Our target was a DUF433 domain-containing protein from Uabimicrobium amorphum, and the site was a largely helical surface bordered by loops and short strands. The binder was a nanobody, numbered here sequentially along its chain.

The target sequence: MLATEYPHLTTKNGAIIIENTRFKVIDIVECYLAYGWSPDEIHRQYPFLTKSQICSAMAYYHDNEQKIHEQILADTEEIERRRKNSKQITRTELLARMKK

The starting nanobody: QVQLVESGGGSVQAGGSLRLSCAASGSTFSINGMGWFRQAPGKEREGVAALNLLTDSTYYADSVKGRFTVSLDNAKNTVYLQMNSLKPEDTALYYCAAYRRVHPGIIDFGNAAYWGQGTQVTVSA

Folding the sequences together gives this model.
């Protein structure tokens, strides 16, 4: 029986993942968006994943593009905010830590 | 939220060894990579070693290849940096970093999402 619309996918820790792997759907999608990789290329780069698993993640993405794009944008903004708000280690700060 | 806690820094004579630890806690499921950086006085921060948690691939700066080894203890969410054959030029403040995004073959050291506070390594001649 088809238990879900997307074989190989499940929910874990608030994310949609490829079952029995560390790969989140968003990890696959970012390969596609950032590099333009096809499922064949993603499979070549990640031999642990079958093309069926990758295609299921891509199918979920295309059925949920706006939601996934919003998640990617939010993650990207948070990463940039942390980079901007993280204190660059200045020469003065580094020297202070070394005096410890 | 992810917290990184480094330990294992200290003073050692040239030729010695140290093992740094970086324990990750909190929402660690979101972490796809971990790495080590260092900053010596008067120099820019540089990447030392990194581990891609999706593929188990490792990366090392040329200056430490063959001397340093990065490894992971999944049960403890802890990354180690084994530093052997230490040289005075390895003296620096060492930082652990964690990444939400990693890509095959390349880890972008400039896009770390979380940083530890750093641990001092001092290597005397």
């Amino acid at each position: 029986m088809l238990a879900t619309e997307y074989p190989h996918l499940t929910t874990k820790n608030g994310a949609i993942i490829i079952e029995n792997t560390r790969f989140k759907v968003i990890d696959i999608v970012e390969c596609y968006l950032a590099y333009g990789w096809s499922p064949d290329e993603i499979h070549r780069q990640y031999p642990f994943l079958t093309k069926s698993q990758i295609c299921s993640a891509m199918a979920y993405y295309h059925d949920n593009e706006q939601k996934i794009h919003e998640q990617i944008l939010a993650d990207t903004e948070e990463i940039e905010r942390r980079r901007k708000n993280s204190k660059q280690i200045t020469r003065t700060e580094l020297l202070a830590r070394m005096k410890k | 939220q992810v917290q990184l806690v480094e330990s294992g820094g200290g003073s050692v004579q040239a030729g010695g060894s140290l093992r740094l630890s970086c324990a990750a806690s909190g929402s660690t499921f979101s972490i796809n990579g971990m790495g080590w950086f260092r900053q010596a006085p008067g120099k820019e921060r540089e990447g030392v070693a990194a581990l891609n948690l999706l593929t188990d691939s490792t990366y090392y700066a040329d200056s430490v290849k063959g001397r340093f080894t990065v490894s992971l203890d999944n049960a403890k969410n802890t990354v180690y940096l084994q530093m052997n054959s230490l040289k005075p030029e390895d003296t620096a403040l060492y930082y652990c970093a964690a990444y939400r995004r990693v890509h095959p073959g390349i880890i972008d050291f400039g896009n770390a999402a979380y940083w530890g506070q750093g641990t001092q390594v001092t290597v005397s001649a």

At the outset, CDR1 and CDR2 met the target around Arg22, Lys24 and Tyr46, while CDR3 reached from the target's Glu30 and Tyr35 to the helix bearing Ile79 and Arg82. All structures and binding effects were computed, and none was measured. Every mutation was made in the nanobody, on the best design so far.

## Round 1: Arg100Leu

With Arg100Leu, predicted binding came out stronger than for the starting design. This CDR3 arginine had formed a salt bridge with the target's Asp75 and rested against Ile79. Leucine gave up the bridge and kept the Ile79 contact, and the binder's Asn74 gained a hydrogen bond to the target's Arg22. Nonpolar packing apparently mattered more here than charge pairing. Leu100 was carried forward.

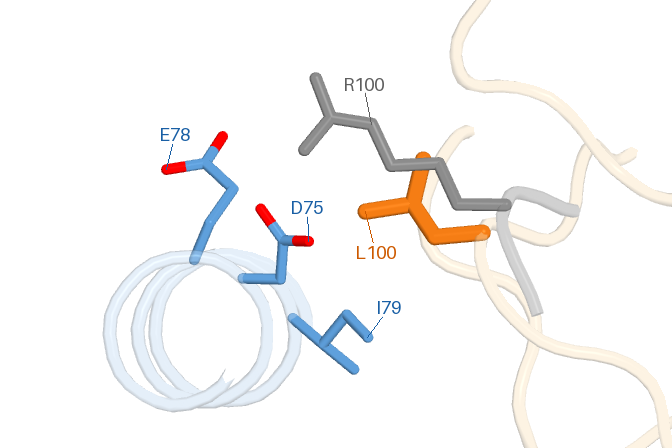
Arg100Leu, with the old side chain in gray, the new one in orange, and the target's Asp75, Glu78 and Ile79 in blue. In every panel, a dashed line is a polar contact in that particular model; the text goes by what most predictions agree on, which may be fewer bonds.

## Round 2: Pro104Ile + Ala113Asn

Carrying Pro104Ile + Ala113Asn, the nanobody was predicted to be a weaker binder than the best design so far. In CDR3, Pro104 had nestled against the target's Trp37, Gln45 and Tyr46, and the backbone of Ala113 had hydrogen-bonded to the target's Arg82. The variant could not be placed reliably on the target. Losing proline's rigid ring may have loosened the loop, but either mutation could have been responsible. Both were dropped.

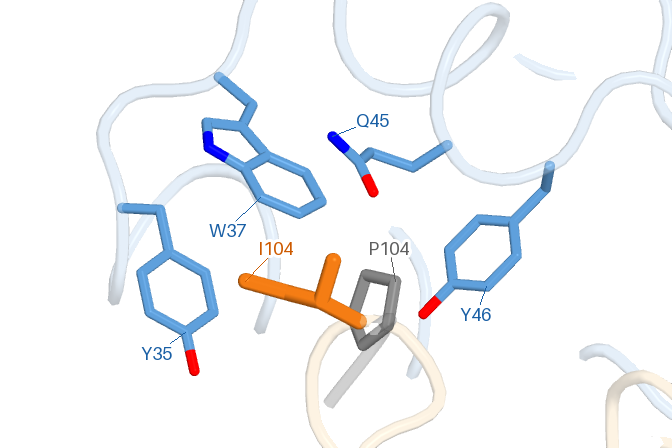
Pro104Ile beside the target's Tyr35, Trp37, Gln45 and Tyr46.

## Round 3: Ala113Asp

The modelled interaction between the target and the Ala113Asp variant was essentially unaffected. In place of alanine's backbone hydrogen bond to the target's Arg82, aspartate touched Ile79 and formed a salt bridge with Arg83. The binder's Gln1 picked up a bond to Arg82, while its Phe29 left the target's Lys12. Gains and losses seemed to cancel, and the mutation was not adopted.

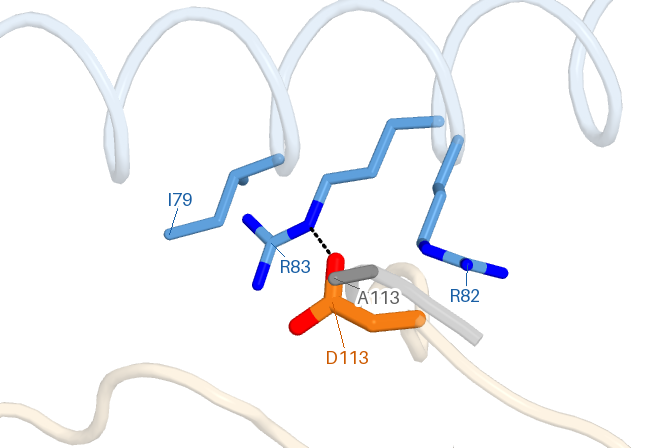
Ala113Asp with the target's Ile79, Arg82 and Arg83.

## Round 4: Ile106Lys + Gly110Ser

With Ile106Lys + Gly110Ser, computed binding came out stronger than for the best design so far. Yet CDR3 position 106 had no lasting contact before or after, and position 110 only grazed the target's Arg83 in both forms. The binder's framework Arg45 did gain a hydrogen bond to the target's Ser86. An indirect effect on loop shape was possible, but the contacts offered little explanation. Both mutations were kept.

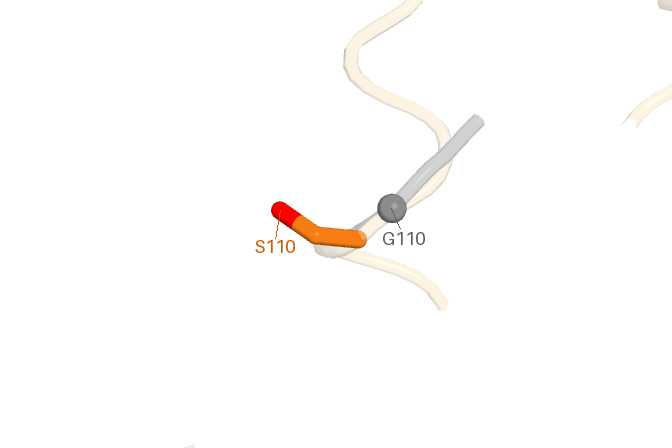
Gly110Ser, with no target residue close enough to be drawn.

## Round 5: Ala113Asp

Carrying Ala113Asp, now alongside Lys106 and Ser110, the nanobody was expected to bind more strongly than the best design so far. Alanine had only brushed the target's Ile79 and Arg82, whereas aspartate again lay against Ile79 and paired with Arg83. This time the binder's Asp108 and Asn111 also engaged Arg83, and its Leu54 reached the target's Asp27. The value of an acid here evidently depended on the surrounding loop. Asp113 was retained.

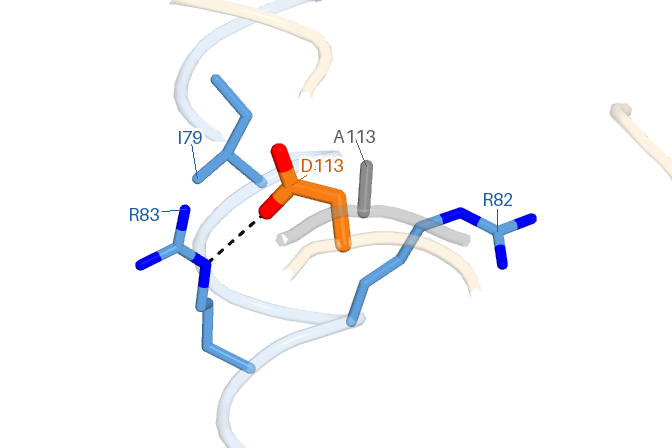
Ala113Asp near the target's Ile79, Arg82 and Arg83.

## Round 6: Tyr114Ala

The predicted interaction between the target and the Tyr114Ala variant suffered. At the end of CDR3, tyrosine had both leaned on the target's Arg82 and hydrogen-bonded to it, and alanine hardly reached it. New contacts elsewhere, including one between the binder's Leu100 and Arg82, did not compensate. A broad ring with a polar tip probably suited arginine's long, flat-ended side chain, and Tyr114 stayed.

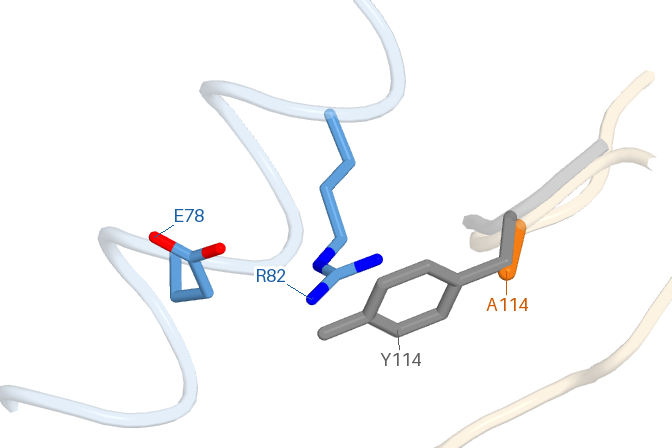
Tyr114Ala beside the target's Glu78 and Arg82.

## Round 7: Asn32Arg

With Asn32Arg, modelled binding came out about equal to the best design so far. This CDR1 asparagine had hydrogen-bonded to the target's Lys24 and Asp27. Arginine lay against both and formed a salt bridge with Asp27, but brought positive charge close to the target's Arg22 and Lys24. The binder's Phe29 also lost its backbone bond to Lys24. Attraction and repulsion plausibly balanced, and asparagine remained.

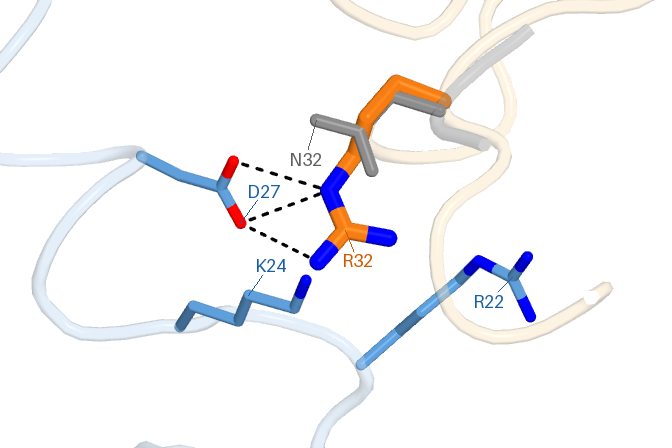
Asn32Arg among the target's Arg22, Lys24 and Asp27.

## Round 8: Leu54Thr

Carrying Leu54Thr, the nanobody was predicted to bind more weakly than the best design so far. Leucine in CDR2 had spanned the target's Arg22, Phe23 and Asp27, while threonine met only Phe23. The binder's Leu53 also came away from Arg22, and its Tyr114 lost the hydrogen bond to the target's Arg82. Threonine was probably too short and polar to cover this patch, so it was rejected.

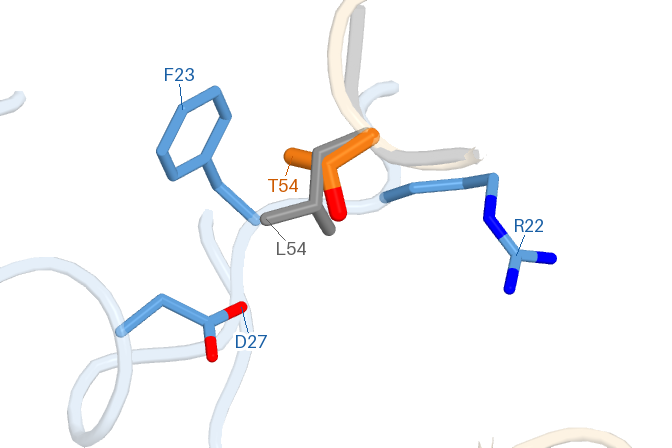
Leu54Thr with the target's Arg22, Phe23 and Asp27.

## Round 9: Asn32Ala

The computed interaction between the target and the Asn32Ala variant suffered badly. The hydrogen bonds to the target's Lys24 and Asp27 vanished, leaving alanine without a stable partner. An amide can accept a bond from lysine while donating one to aspartate, and a methyl group can do neither. Since arginine had been tolerated, this position seemed to need a polar group that reached those residues. Asn32 was kept.

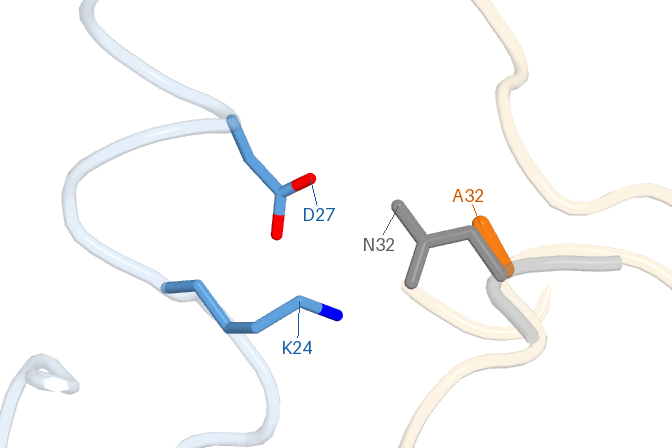
Asn32Ala facing the target's Lys24 and Asp27.

## Round 10: Asn32Arg + Asn111Asp

With Asn32Arg + Asn111Asp, predicted binding came out weaker than for the best design so far. Arg32 again paired with the target's Asp27 while crowding the positive Lys24. In CDR3, Asp111 stayed against the target's Arg83 but exchanged a hydrogen bond to Ser86 for bonds to the backbone of Lys84 and Asn85. The nanobody shifted, losing contacts at its Phe29 and Gln39. Because Asn32Arg alone had been neutral, suspicion fell on Asp111 or the combination. Neither was kept.

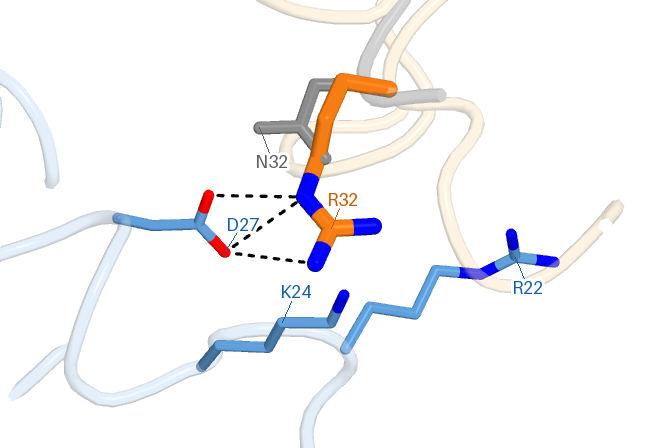
Asn32Arg near the target's Arg22, Lys24 and Asp27.

## Round 11: Thr55Ser + Leu100Thr

Carrying Thr55Ser + Leu100Thr, the nanobody was expected to be a far weaker binder than the best design so far. In CDR2, Thr55 had touched the target's Tyr46 and Phe48, and serine retained only Tyr46. Thr100 scarcely met the target's Ile79, and the binder's Asp108 lost its salt bridge to Arg83. Both smaller side chains withdrew from nonpolar surfaces, a likely cost that could not be divided between them. The pair was discarded.

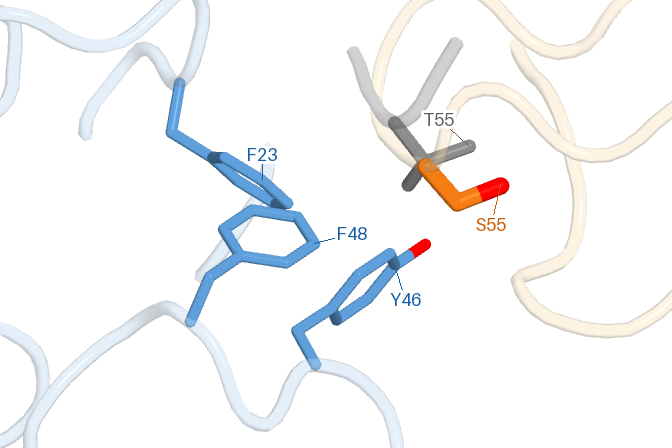
Thr55Ser beside the target's Phe23, Tyr46 and Phe48.

## Round 12: Phe29Ile

The modelled interaction between the target and the Phe29Ile variant was about unchanged. This CDR1 ring had covered the target's Lys12, Asn13, Ile17 and Lys24. Isoleucine rested only on Asn13, though the backbone bond to Lys24 survived. Elsewhere, the binder's Asn74 gained a bond to the target's Arg22, and its Pro104 left the target's Gln45. The contacts did not show why the smaller footprint cost nothing. Phe29 stayed.

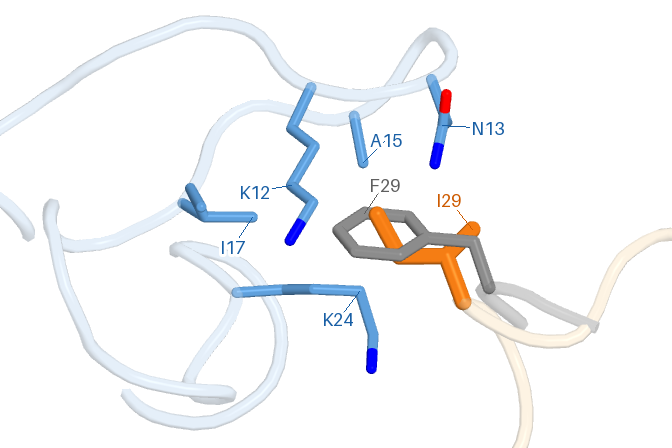
Phe29Ile with the target's Lys12, Asn13, Ala15, Ile17 and Lys24.

## Round 13: Ala112Gln + Tyr114Gln

With Ala112Gln + Tyr114Gln, computed binding came out far weaker than for the best design so far. Ala112 had merely skimmed the target's Arg83 and Ser86, while Tyr114 had held Arg82. Neither glutamine found a lasting partner, and the binder's Asp108, Phe29 and Leu54 all lost contacts. Given the result with Tyr114Ala, removing the ring probably contributed, though Gln112 may have added to the damage. Both were dropped.

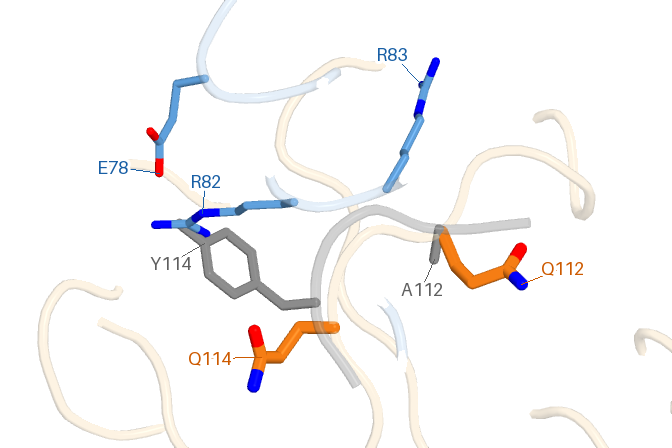
Ala112Gln + Tyr114Gln near the target's Glu78, Arg82 and Arg83.

## Round 14: Leu54Phe

Carrying Leu54Phe, the nanobody was predicted to be a weaker binder than the best design so far. Phenylalanine preserved the contacts with the target's Arg22, Phe23 and Asp27 and added Tyr46. However, the binder's Asn32 lost its hydrogen bond to the target's Lys24, perhaps disturbed by the larger ring. With both a smaller and a larger residue faring worse, leucine looked well sized for this spot, and it remained.

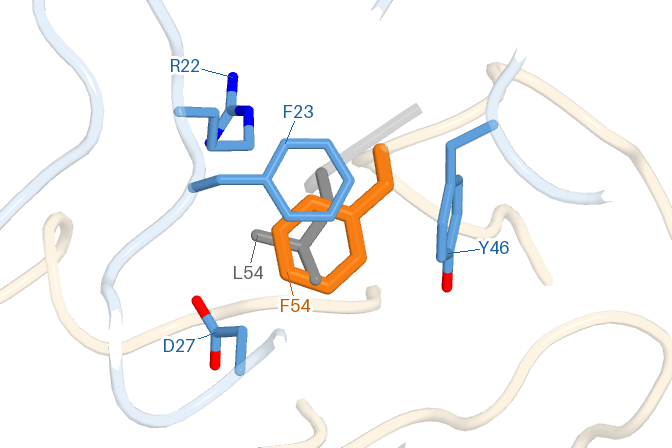
Leu54Phe against the target's Arg22, Phe23, Asp27 and Tyr46.

## Round 15: Leu53Tyr + Asp108Trp

The predicted interaction between the target and the Leu53Tyr + Asp108Trp variant suffered severely. Leu53 in CDR2 had rested on the target's Arg22, and Asp108 in CDR3 had paired with the target's Arg83. No dependable binding arrangement emerged for the variant. Added bulk at either position, or loss of the acid, might have been the cause. Neither mutation went forward.

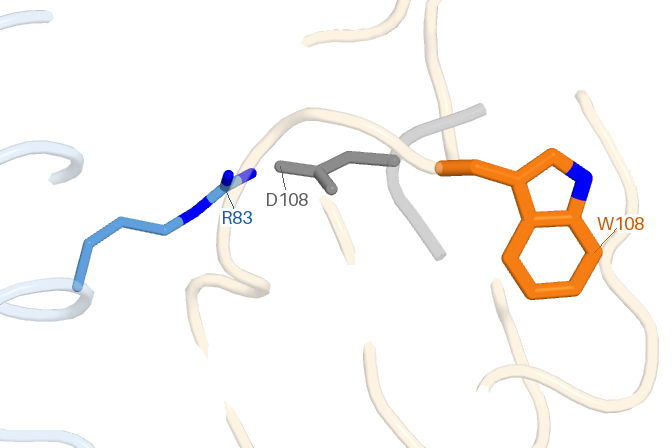
Asp108Trp beside the target's Arg83, with the variant laid onto the earlier design's pose.

## Round 16: Arg101Thr

With Arg101Thr, modelled binding came out far weaker than for the best design so far. This CDR3 arginine had formed a salt bridge with the target's Glu30, hydrogen-bonded to Thr76 and lain along Ile79. Threonine managed only a hydrogen bond to Glu30. The nanobody moved, and its framework Gln39 and Pro41 left the target's Leu94, Leu95 and Met98. Arginine's length and charge appeared to anchor the whole arrangement, so it was retained.

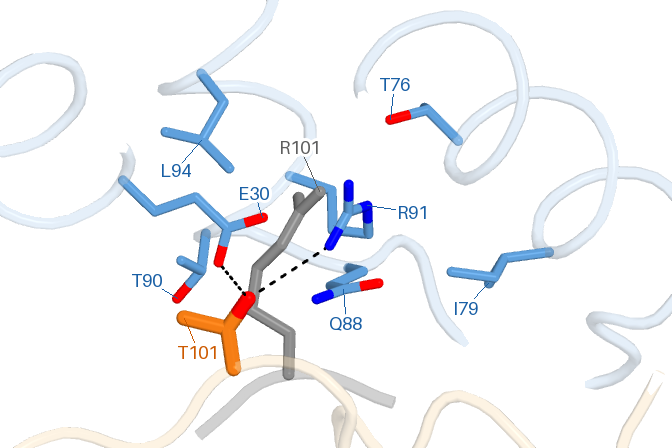
Arg101Thr with target residues including Glu30, Thr76, Ile79 and Leu94.

## Round 17: Thr55Asp + His103Tyr

Carrying Thr55Asp + His103Tyr, the nanobody was expected to be a stronger binder than the best design so far. Asp55 kept threonine's contacts with the target's Tyr46 and Phe48. In CDR3, histidine had touched and hydrogen-bonded to the target's Tyr35, whereas tyrosine gave up that bond and spread across Glu30, Cys31, Ala34 and Tyr35. The binder's Lys106 now reached Tyr35 too, and contacts around the target's Arg22 rearranged. Broader coverage of the helix was a plausible explanation, although neither mutation was tested alone. Both were carried forward.

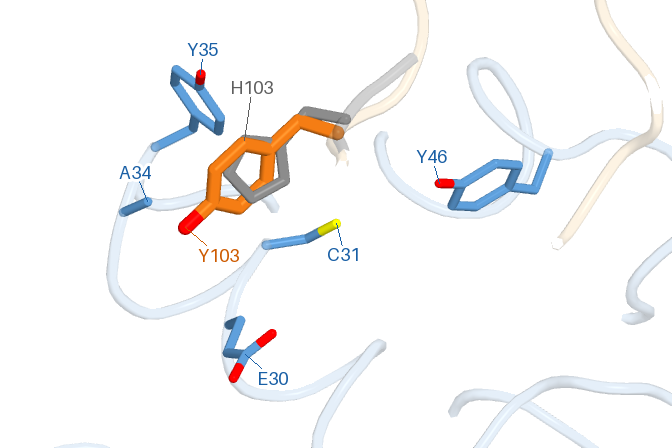
His103Tyr with the target's Glu30, Cys31, Ala34, Tyr35 and Tyr46.

## Round 18: Phe29Leu

The computed interaction between the target and the Phe29Leu variant suffered. Phenylalanine had covered the target's Lys12, Asn13, Ala15 and Lys24, while leucine kept only Lys12 and the backbone bond to Lys24. The binder's Tyr103 also lost the target's Glu30, Cys31 and Ala34. Since isoleucine had been tolerated earlier, losing the ring seemed an incomplete explanation, and the distant change may have mattered. Phe29 stayed.

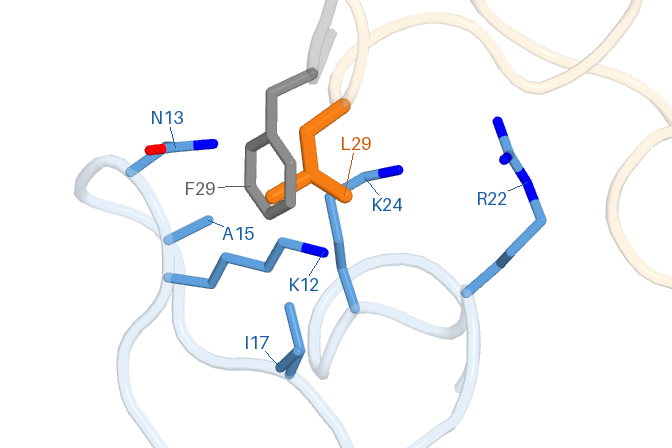
Phe29Leu with the target's Lys12, Asn13, Ala15, Ile17, Arg22 and Lys24.

## What this target wants

The best design overall came from round 17 and combined Thr55Asp + Arg100Leu + His103Tyr + Ile106Lys + Gly110Ser + Ala113Asp. It was predicted to bind far better than the start, with a confidently modelled interface.

Its sequence: QVQLVESGGGSVQAGGSLRLSCAASGSTFSINGMGWFRQAPGKEREGVAALNLLDDSTYYADSVKGRFTVSLDNAKNTVYLQMNSLKPEDTALYYCAAYLRVYPGKIDFSNADYWGQGTQVTVSA

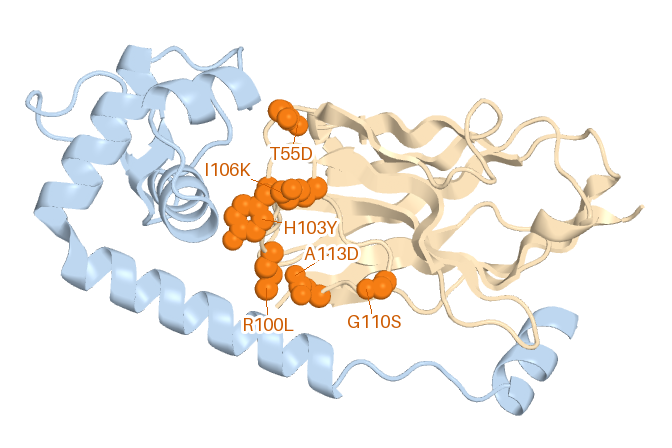
The whole final complex, with the target in pale blue, the binder in pale orange, and the side chains that differ from the start as orange spheres.

In CDR3, the predictions favored a long, positive Arg101 reaching the target's Glu30 and Thr76, with nonpolar Leu100 on the target's Ile79 and aromatic Tyr114 on its Arg82. They favored an acid at binder position 113, joining Asp108 at the target's Arg83, once Lys106 and Ser110 were present. Tyr103 on the target's Tyr35 helix and Asp55 on its Tyr46 and Phe48 were supported as a pair.

In the other loops, they favored a polar residue at binder position 32, ideally suited to both the target's Lys24 and Asp27, and a medium-sized nonpolar Leu54 over the target's Phe23. Binder position 29 accepted phenylalanine or, in the design where it was tried, isoleucine. The framework also rested on the target's Leu94 to Met98, though it was never mutated.

The predictions argued against shrinking binder positions 32, 101 or 114, and against threonine or phenylalanine at 54 and leucine at 29. Paired mutations also counselled caution about replacing Pro104, trimming positions 55 and 100, or adding bulk at 53 and 108. Across these models, an extra contact or salt bridge was no guarantee of improvement, and its worth seemed to depend on the rest of the interface staying in place.